# Shaping a nanobody against a Tlde1 domain

An arginine sits on a strand of the target, a Tlde1 domain-containing protein from Enterobacterales, placing a positive charge in a site it shares with a tyrosine, a glutamate and several aliphatic side chains.

Target sequence: MTWEYNQSSGELKHNGQLFQQGYSGHGAGINNPAMESVSSQGPIPKGYYRITGAHNTVTPVTIILEPILGTNTYGRDLFRIHGGSRSGGRNASNGCIIIDGVRNREQIMNSGDTILVVR

Starting nanobody: EVQLVESGGGVVQPGGSLRLSCAASGFTFSKYVMSWVRQAPGKGPEWVSSIFHVDNITLYADSVKGRFTISRDNSKNTLYLQMNSLRPEDTALYYCAKEQIGGRGRYYSSQGTLVTVSS

Computed backbone of the complex, before any changes:
Amino acid sequence: MTWEYNQSSGELKHNGQLFQQGYSGHGAGINNPAMESVSSQGPIPKGYYRITGAHNTVTPVTIILEPILGTNTYGRDLFRIHGGSRSGGRNASNGCIIIDGVRNREQIMNSGDTILVVR
Amino acid sequence: EVQLVESGGGVVQPGGSLRLSCAASGFTFSKYVMSWVRQAPGKGPEWVSSIFHVDNITLYADSVKGRFTISRDNSKNTLYLQMNSLRPEDTALYYCAKEQIGGRGRYYSSQGTLVTVSS
């Protein structure tokens, strides 16, 4: 089965069920599909991504997303799922999906489902 | 060693049909997203279609939707592309591509099979 992120609502679903509310993008670009192509501001572009692993460089359990061939990323790269800023504001993303909670991100990694669709 | 061998190309009139095959070896075929990519003379590579290993997900470039059908037979380690209603702009070298997990969007590919659509 798959993980699904909705660009406009910020909802992350697993197998059709709401898992967590998050966001993607910066400033006016937060969850704004009209800015999908705008580097460093728009949300993660629509398409299919492989969940390939995690590291701790941005936040604990920073999940790596690799676009699957056929996904138009408008030349944007370095897509991840990680936690929010320490300030608590909606300012931690330049195009990554923000999902708070290390346990939540661990559940994504341990699910065995490695396809993320962004709609 | 990953090996992909395409066949089924040829010369066909506009409106005609061809079926391409890609025989795969050296990896567990059923675990990977497989794709068709084409390269027309004087142009860069163009993604055509992908078929996922899960959920019967198939994707098509807008230029081929409704005319091309991607399929796979995991028991034969073979990827197919049924091409109908062919047009002169479909003339290209067609090659199959294997997803390279951790490759930052890169794919393994091979030499391809030539499709020429001309009157």

Every structure and outcome here is computed, and none has been confirmed by experiment. Numbering runs sequentially along each chain, without an antibody scheme. All replacements are in the binder, and each mutant is compared with the reference, the best design so far.

At the start, binder F52 rests against target Y48, I68 and I115, while binder W47, S50 and Y107 gather around target L69. Binder E99 forms a salt bridge with the arginine, target R50.

## The hydrophobic patch and target R50

What does S50D + F52H + D55E do?

Result: It is a far poorer predicted binder, with no reliable pose. In the reference, S50 hydrogen-bonds to the backbone of target L69. A charge there, or a more polar ring replacing F52, may suit these greasy surroundings badly.

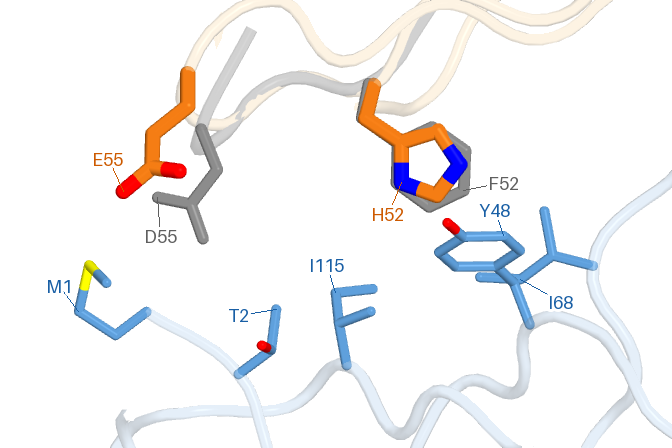
F52H and D55E are laid onto the reference pose near target M1, Y48, I68 and I115, with old side chains gray, new ones orange and target residues blue. Dashes in these pictures mark polar contacts in a single prediction; the discussion ignores those that don't recur across predictions.

How does E99K + I101M + G102F fare?

Result: A large predicted loss, and the model cannot place the binder with confidence. Lysine puts a positive charge where E99 pairs with target R50, so repulsion is plausible, though the other replacements may contribute.

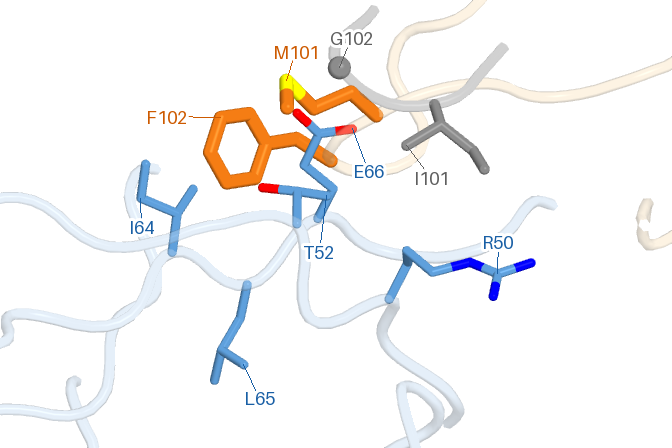
I101M and G102F are overlaid on the reference pose beside target R50, T52 and E66.

What follows from F52Y + R104L + Y107V?

Result: The mutant underperforms badly in silico. Its pose is uncertain, but valine may fall short of target L69, which Y107 reaches, and Y52 would bring a hydroxyl into a hydrophobic contact.

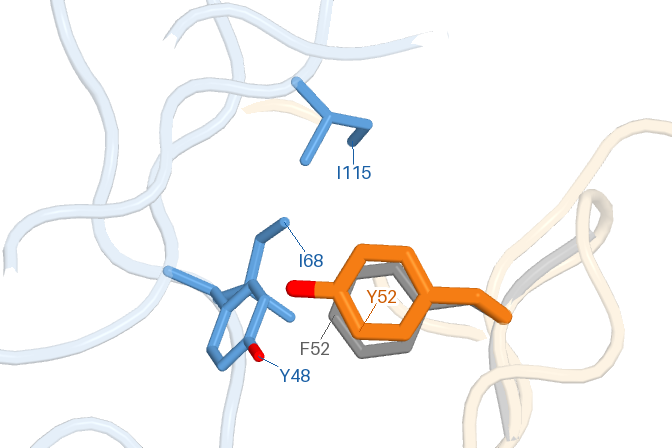
F52Y is laid onto the reference pose among target Y48, I68 and I115.

What about V33T + S35M + H53R?

Result: It is predicted to destabilize the complex greatly, leaving no dependable pose. Binder H53 lies against target I115 in the reference, and an arginine there might be repelled by target R50.

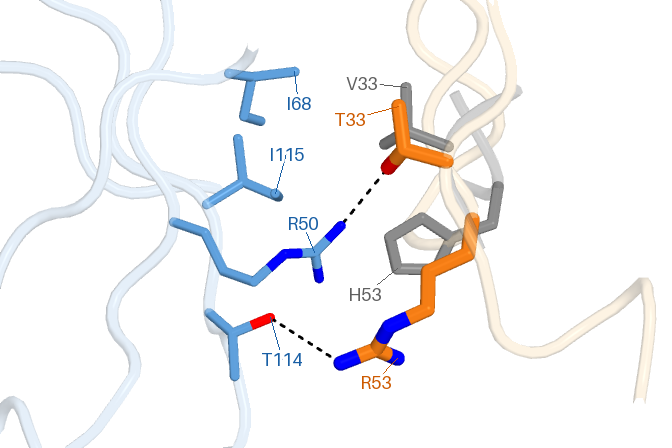
H53R and V33T appear with target R50, I68 and I115.

How does K31R + H53D + G102L compare?

Result: It is a far better predicted binder and becomes the reference. Position 53 trades packing on target I115 for a salt bridge with target R50, and binder V54 takes up the I115 contact. R31, like the lysine, only grazes that arginine.

L102 exchanges glycine's backbone hydrogen bond to target E66 for one to the backbone of target P67, and nestles against target P67, L69 and T71. Binder Q100 also gains a backbone bond with target L69. The new charge pair is an attractive explanation, but no replacement is tested alone.

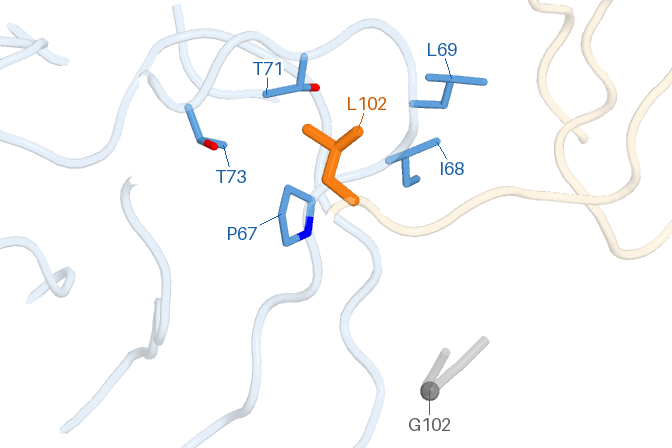
G102L is shown near target P67, L69 and T71, with the old binder laid onto the new pose.

## Around target M1, Y48 and E66

What does D55A + I57Y + R104D do to this reference?

Result: The predicted loss is large, and no convincing pose emerges. Alanine cannot supply the side-chain hydrogen bond from D55 to the backbone of target M1. Binder R104 now pairs with target E66, which an aspartate would probably repel.

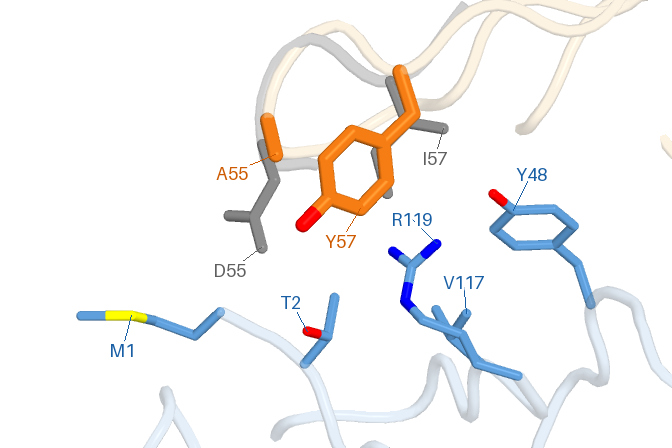
I57Y and D55A appear with target M1, T2 and Y48.

Where does L59I + E99G + R106P land?

Result: It is a much poorer predicted binder, of uncertain placement. Glycine removes the E99 carboxylate that pairs with target R50. R106 has no steady target contact, but proline could reshape its loop.

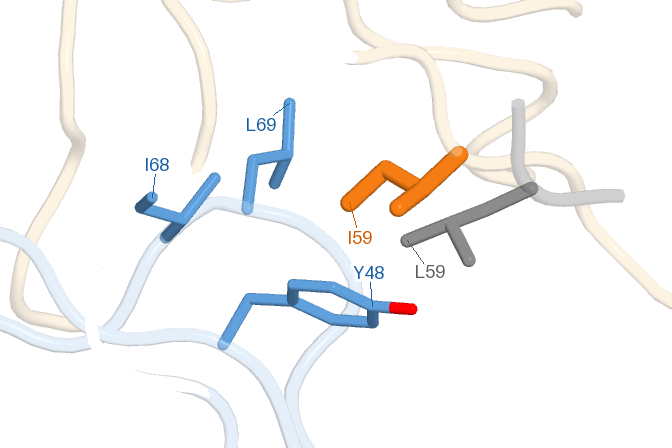
L59I is shown beside target Y48, I68 and L69.

What comes of F52L + D53H + D55G?

Result: This mutant strongly underperforms in silico and has no trustworthy pose. It gives up the ring against target Y48 and I115 along with the acids that meet target R50 and M1, and any of these could matter.

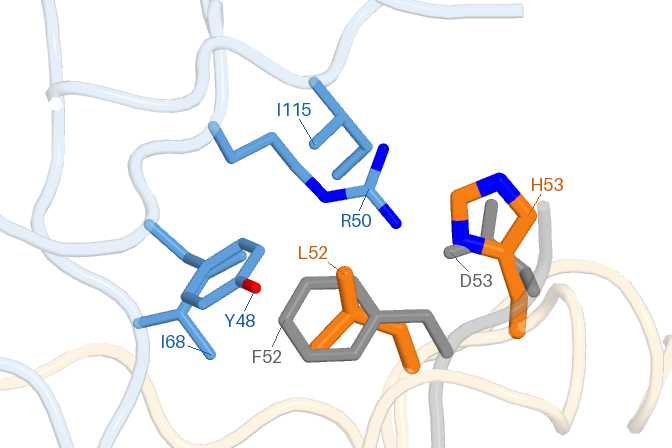
F52L and D53H appear among target Y48, R50, I68 and I115.

How does F52N + D55Y + Q100V fare?

Result: It is predicted to destabilize the complex severely. N52 keeps contact with target Y48 but not I115, and Y55 loses target M1, while V100 preserves the contacts with target L69. The pose shifts and binder D53 loses its salt bridge, suggesting that replacements can disturb their neighbours' contacts too.

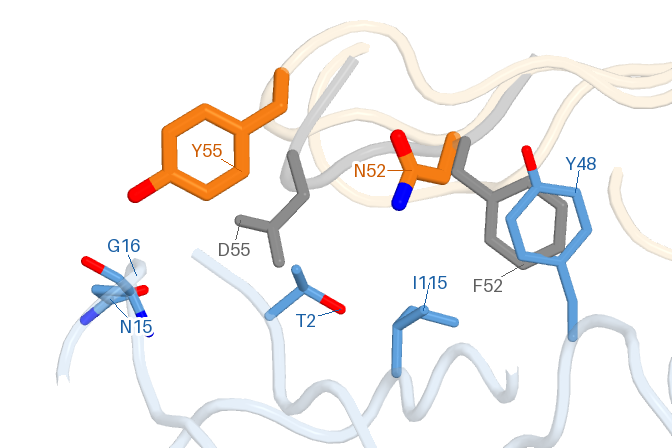
F52N and D55Y are shown near target T2, N15, Y48 and I115, with the old binder laid onto the new pose.

## The target's L69 loop and the edges of the site

What is the effect of R31D + V33D + S35M?

Result: A large predicted loss, with the binder's position unresolved. V33 leans on target I68 in the reference, and burying an aspartate there is probably costly.

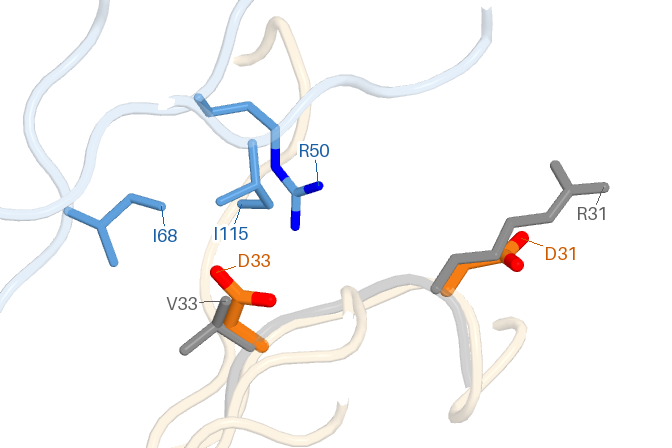
V33D and R31D are overlaid on the reference pose near target R50, I68 and I115.

What about R31I + S35K + S50V?

Result: The mutant is a far poorer predicted binder and lacks a reliable pose. All three original residues merely brush the target, so their contacts do not explain the drop.

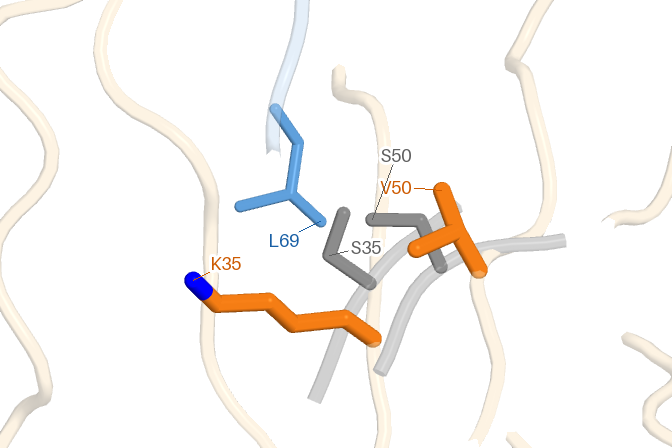
S35K and S50V are shown with target L69.

How does D55W + R104K + R106V compare?

Result: It underperforms by a wide margin in silico, with no clear pose. Lysine keeps the charge that R104 offers target E66, though with different geometry. Tryptophan may be too bulky where D55 meets target M1.

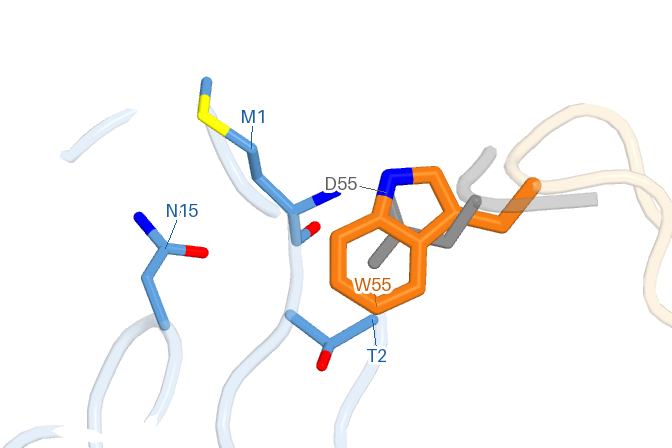
D55W appears beside target M1, T2 and N15.

What does D53E + D55S + L102F do?

Result: It is a poorer predicted binder. E53 retains the salt bridge with target R50, but S55 lets go of target M1. F102 loses leucine's contacts and only skims target T52. These losses may explain the decline.

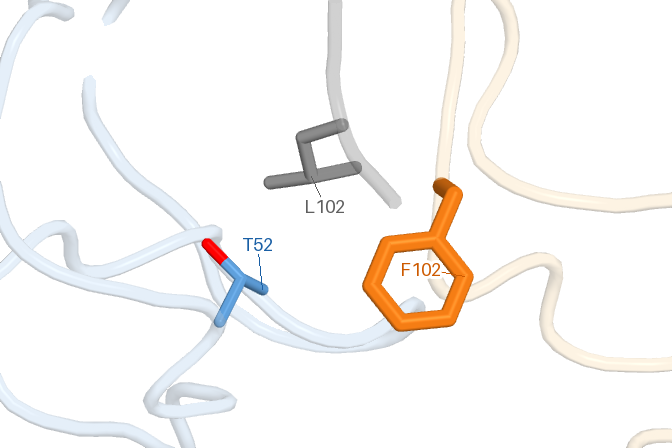
L102F is shown with target T52, the old binder laid onto the new pose.

What follows from D53Y + D55M + I57H?

Result: A predicted loss. Y53 lies against target I115 instead of pairing with target R50, and M55 has no steady partner. H57 keeps the packing on target Y48 and adds a backbone hydrogen bond, apparently too little to compensate.

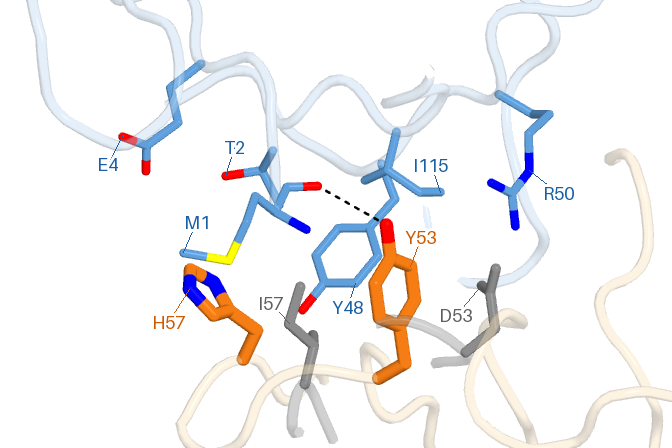
I57H and D53Y appear with target Y48, R50 and I115.

## The binder's 55–59 stretch and CDR3

Where does D55N + I57N + R106I land?

Result: It is predicted to destabilize the complex greatly, and its pose is in doubt. N55 removes the charge beside target M1, while N57 offers target Y48 a polar amide that probably packs less well than isoleucine.

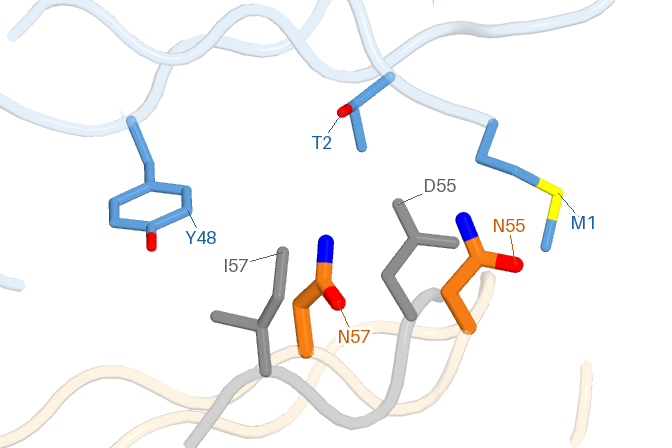
D55N and I57N are shown near target M1, T2 and Y48.

What comes of I57N + Q100L + L102Y?

Result: The mutant is a much poorer predicted binder that cannot be placed reliably. Isoleucine is again missing beside target Y48, and tyrosine may fit awkwardly where L102 meets target P67, L69 and T71.

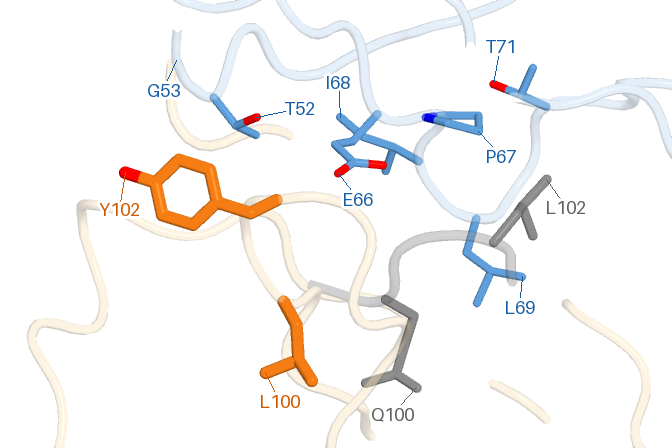
L102Y and Q100L are overlaid on the reference pose near target E66, P67, L69 and T71.

How does D55E + L59D + L102G fare?

Result: It outperforms the reference in silico and takes its place. E55 keeps the hydrogen bond and packing with target M1, and D59 still touches target Y48. G102 gives up leucine's contacts and again bonds through its backbone to target E66.

Binder S50 regains its hydrogen bond to target L69, and binder F52 and I101 settle against target I68 and T52 respectively, while binder Q100 leaves target L69. This rearrangement may underlie the gain, but the replacements' shares cannot be separated.

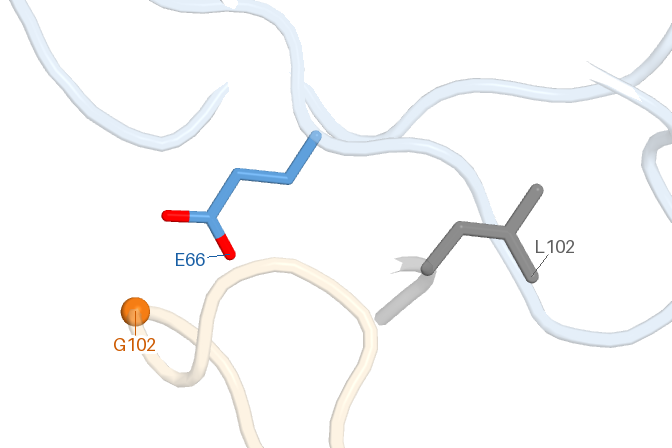
L102G is shown with target E66, the old binder laid onto the new pose.

What is the effect of S50T + I57M + Y107K?

Result: A large predicted loss. T50 keeps the bond to target L69, and M57 reaches target T2 as well as Y48. However, K107 loses tyrosine's contact with target L69, and binder E99 no longer pairs with target R50. Together these suggest a less well seated CDR3, the binder loop carrying both residues.

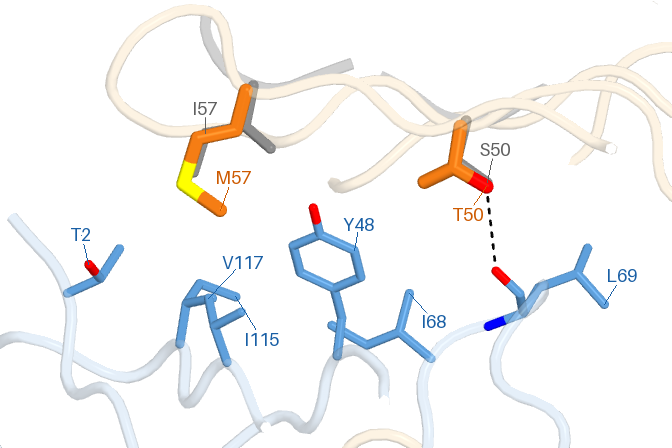
I57M and S50T appear with target T2, Y48 and L69.

## What this target wants

The best design carries K31R + H53D + D55E + L59D. It is a far better predicted binder than the start, with an interface modelled at moderate confidence.

Best sequence: EVQLVESGGGVVQPGGSLRLSCAASGFTFSRYVMSWVRQAPGKGPEWVSSIFDVENITDYADSVKGRFTISRDNSKNTLYLQMNSLRPEDTALYYCAKEQIGGRGRYYSSQGTLVTVSS

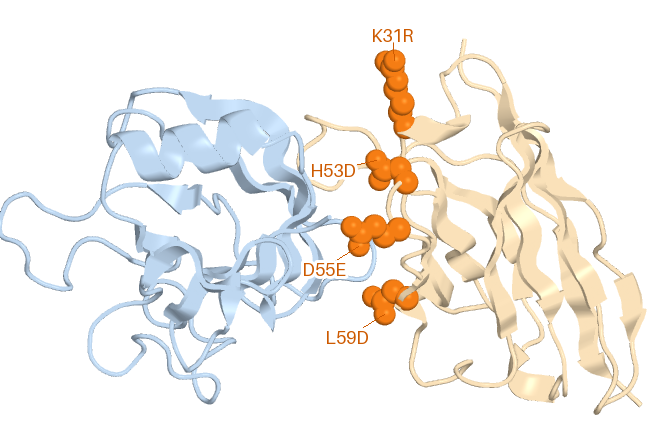
The whole final complex shows the target in pale blue and the binder in pale orange, with side chains that differ from the start as orange spheres.

The predictions favor acids at binder positions 53 and 99, both paired with target R50, and an acid at 55 beside target M1. They favor a hydrophobic centre, with binder F52, V54 and I57 covering the target's Y48, I68 and I115 patch, and aromatic binder W47 and Y107 against target L69. Small binder S50 bonds to the backbone of that leucine, while glycines at 102 and 103 present their backbones to target E66. Leucine at 102 is compatible with a predicted gain but is not required for one.

The predictions disfavor mutants that remove the acids facing target R50, replace binder F52, I57 or Y107, put a charge at 33, 35 or 50, or add an aromatic ring at 55 or 102. Because every mutant combines replacements, these preferences remain inferences about the individual positions.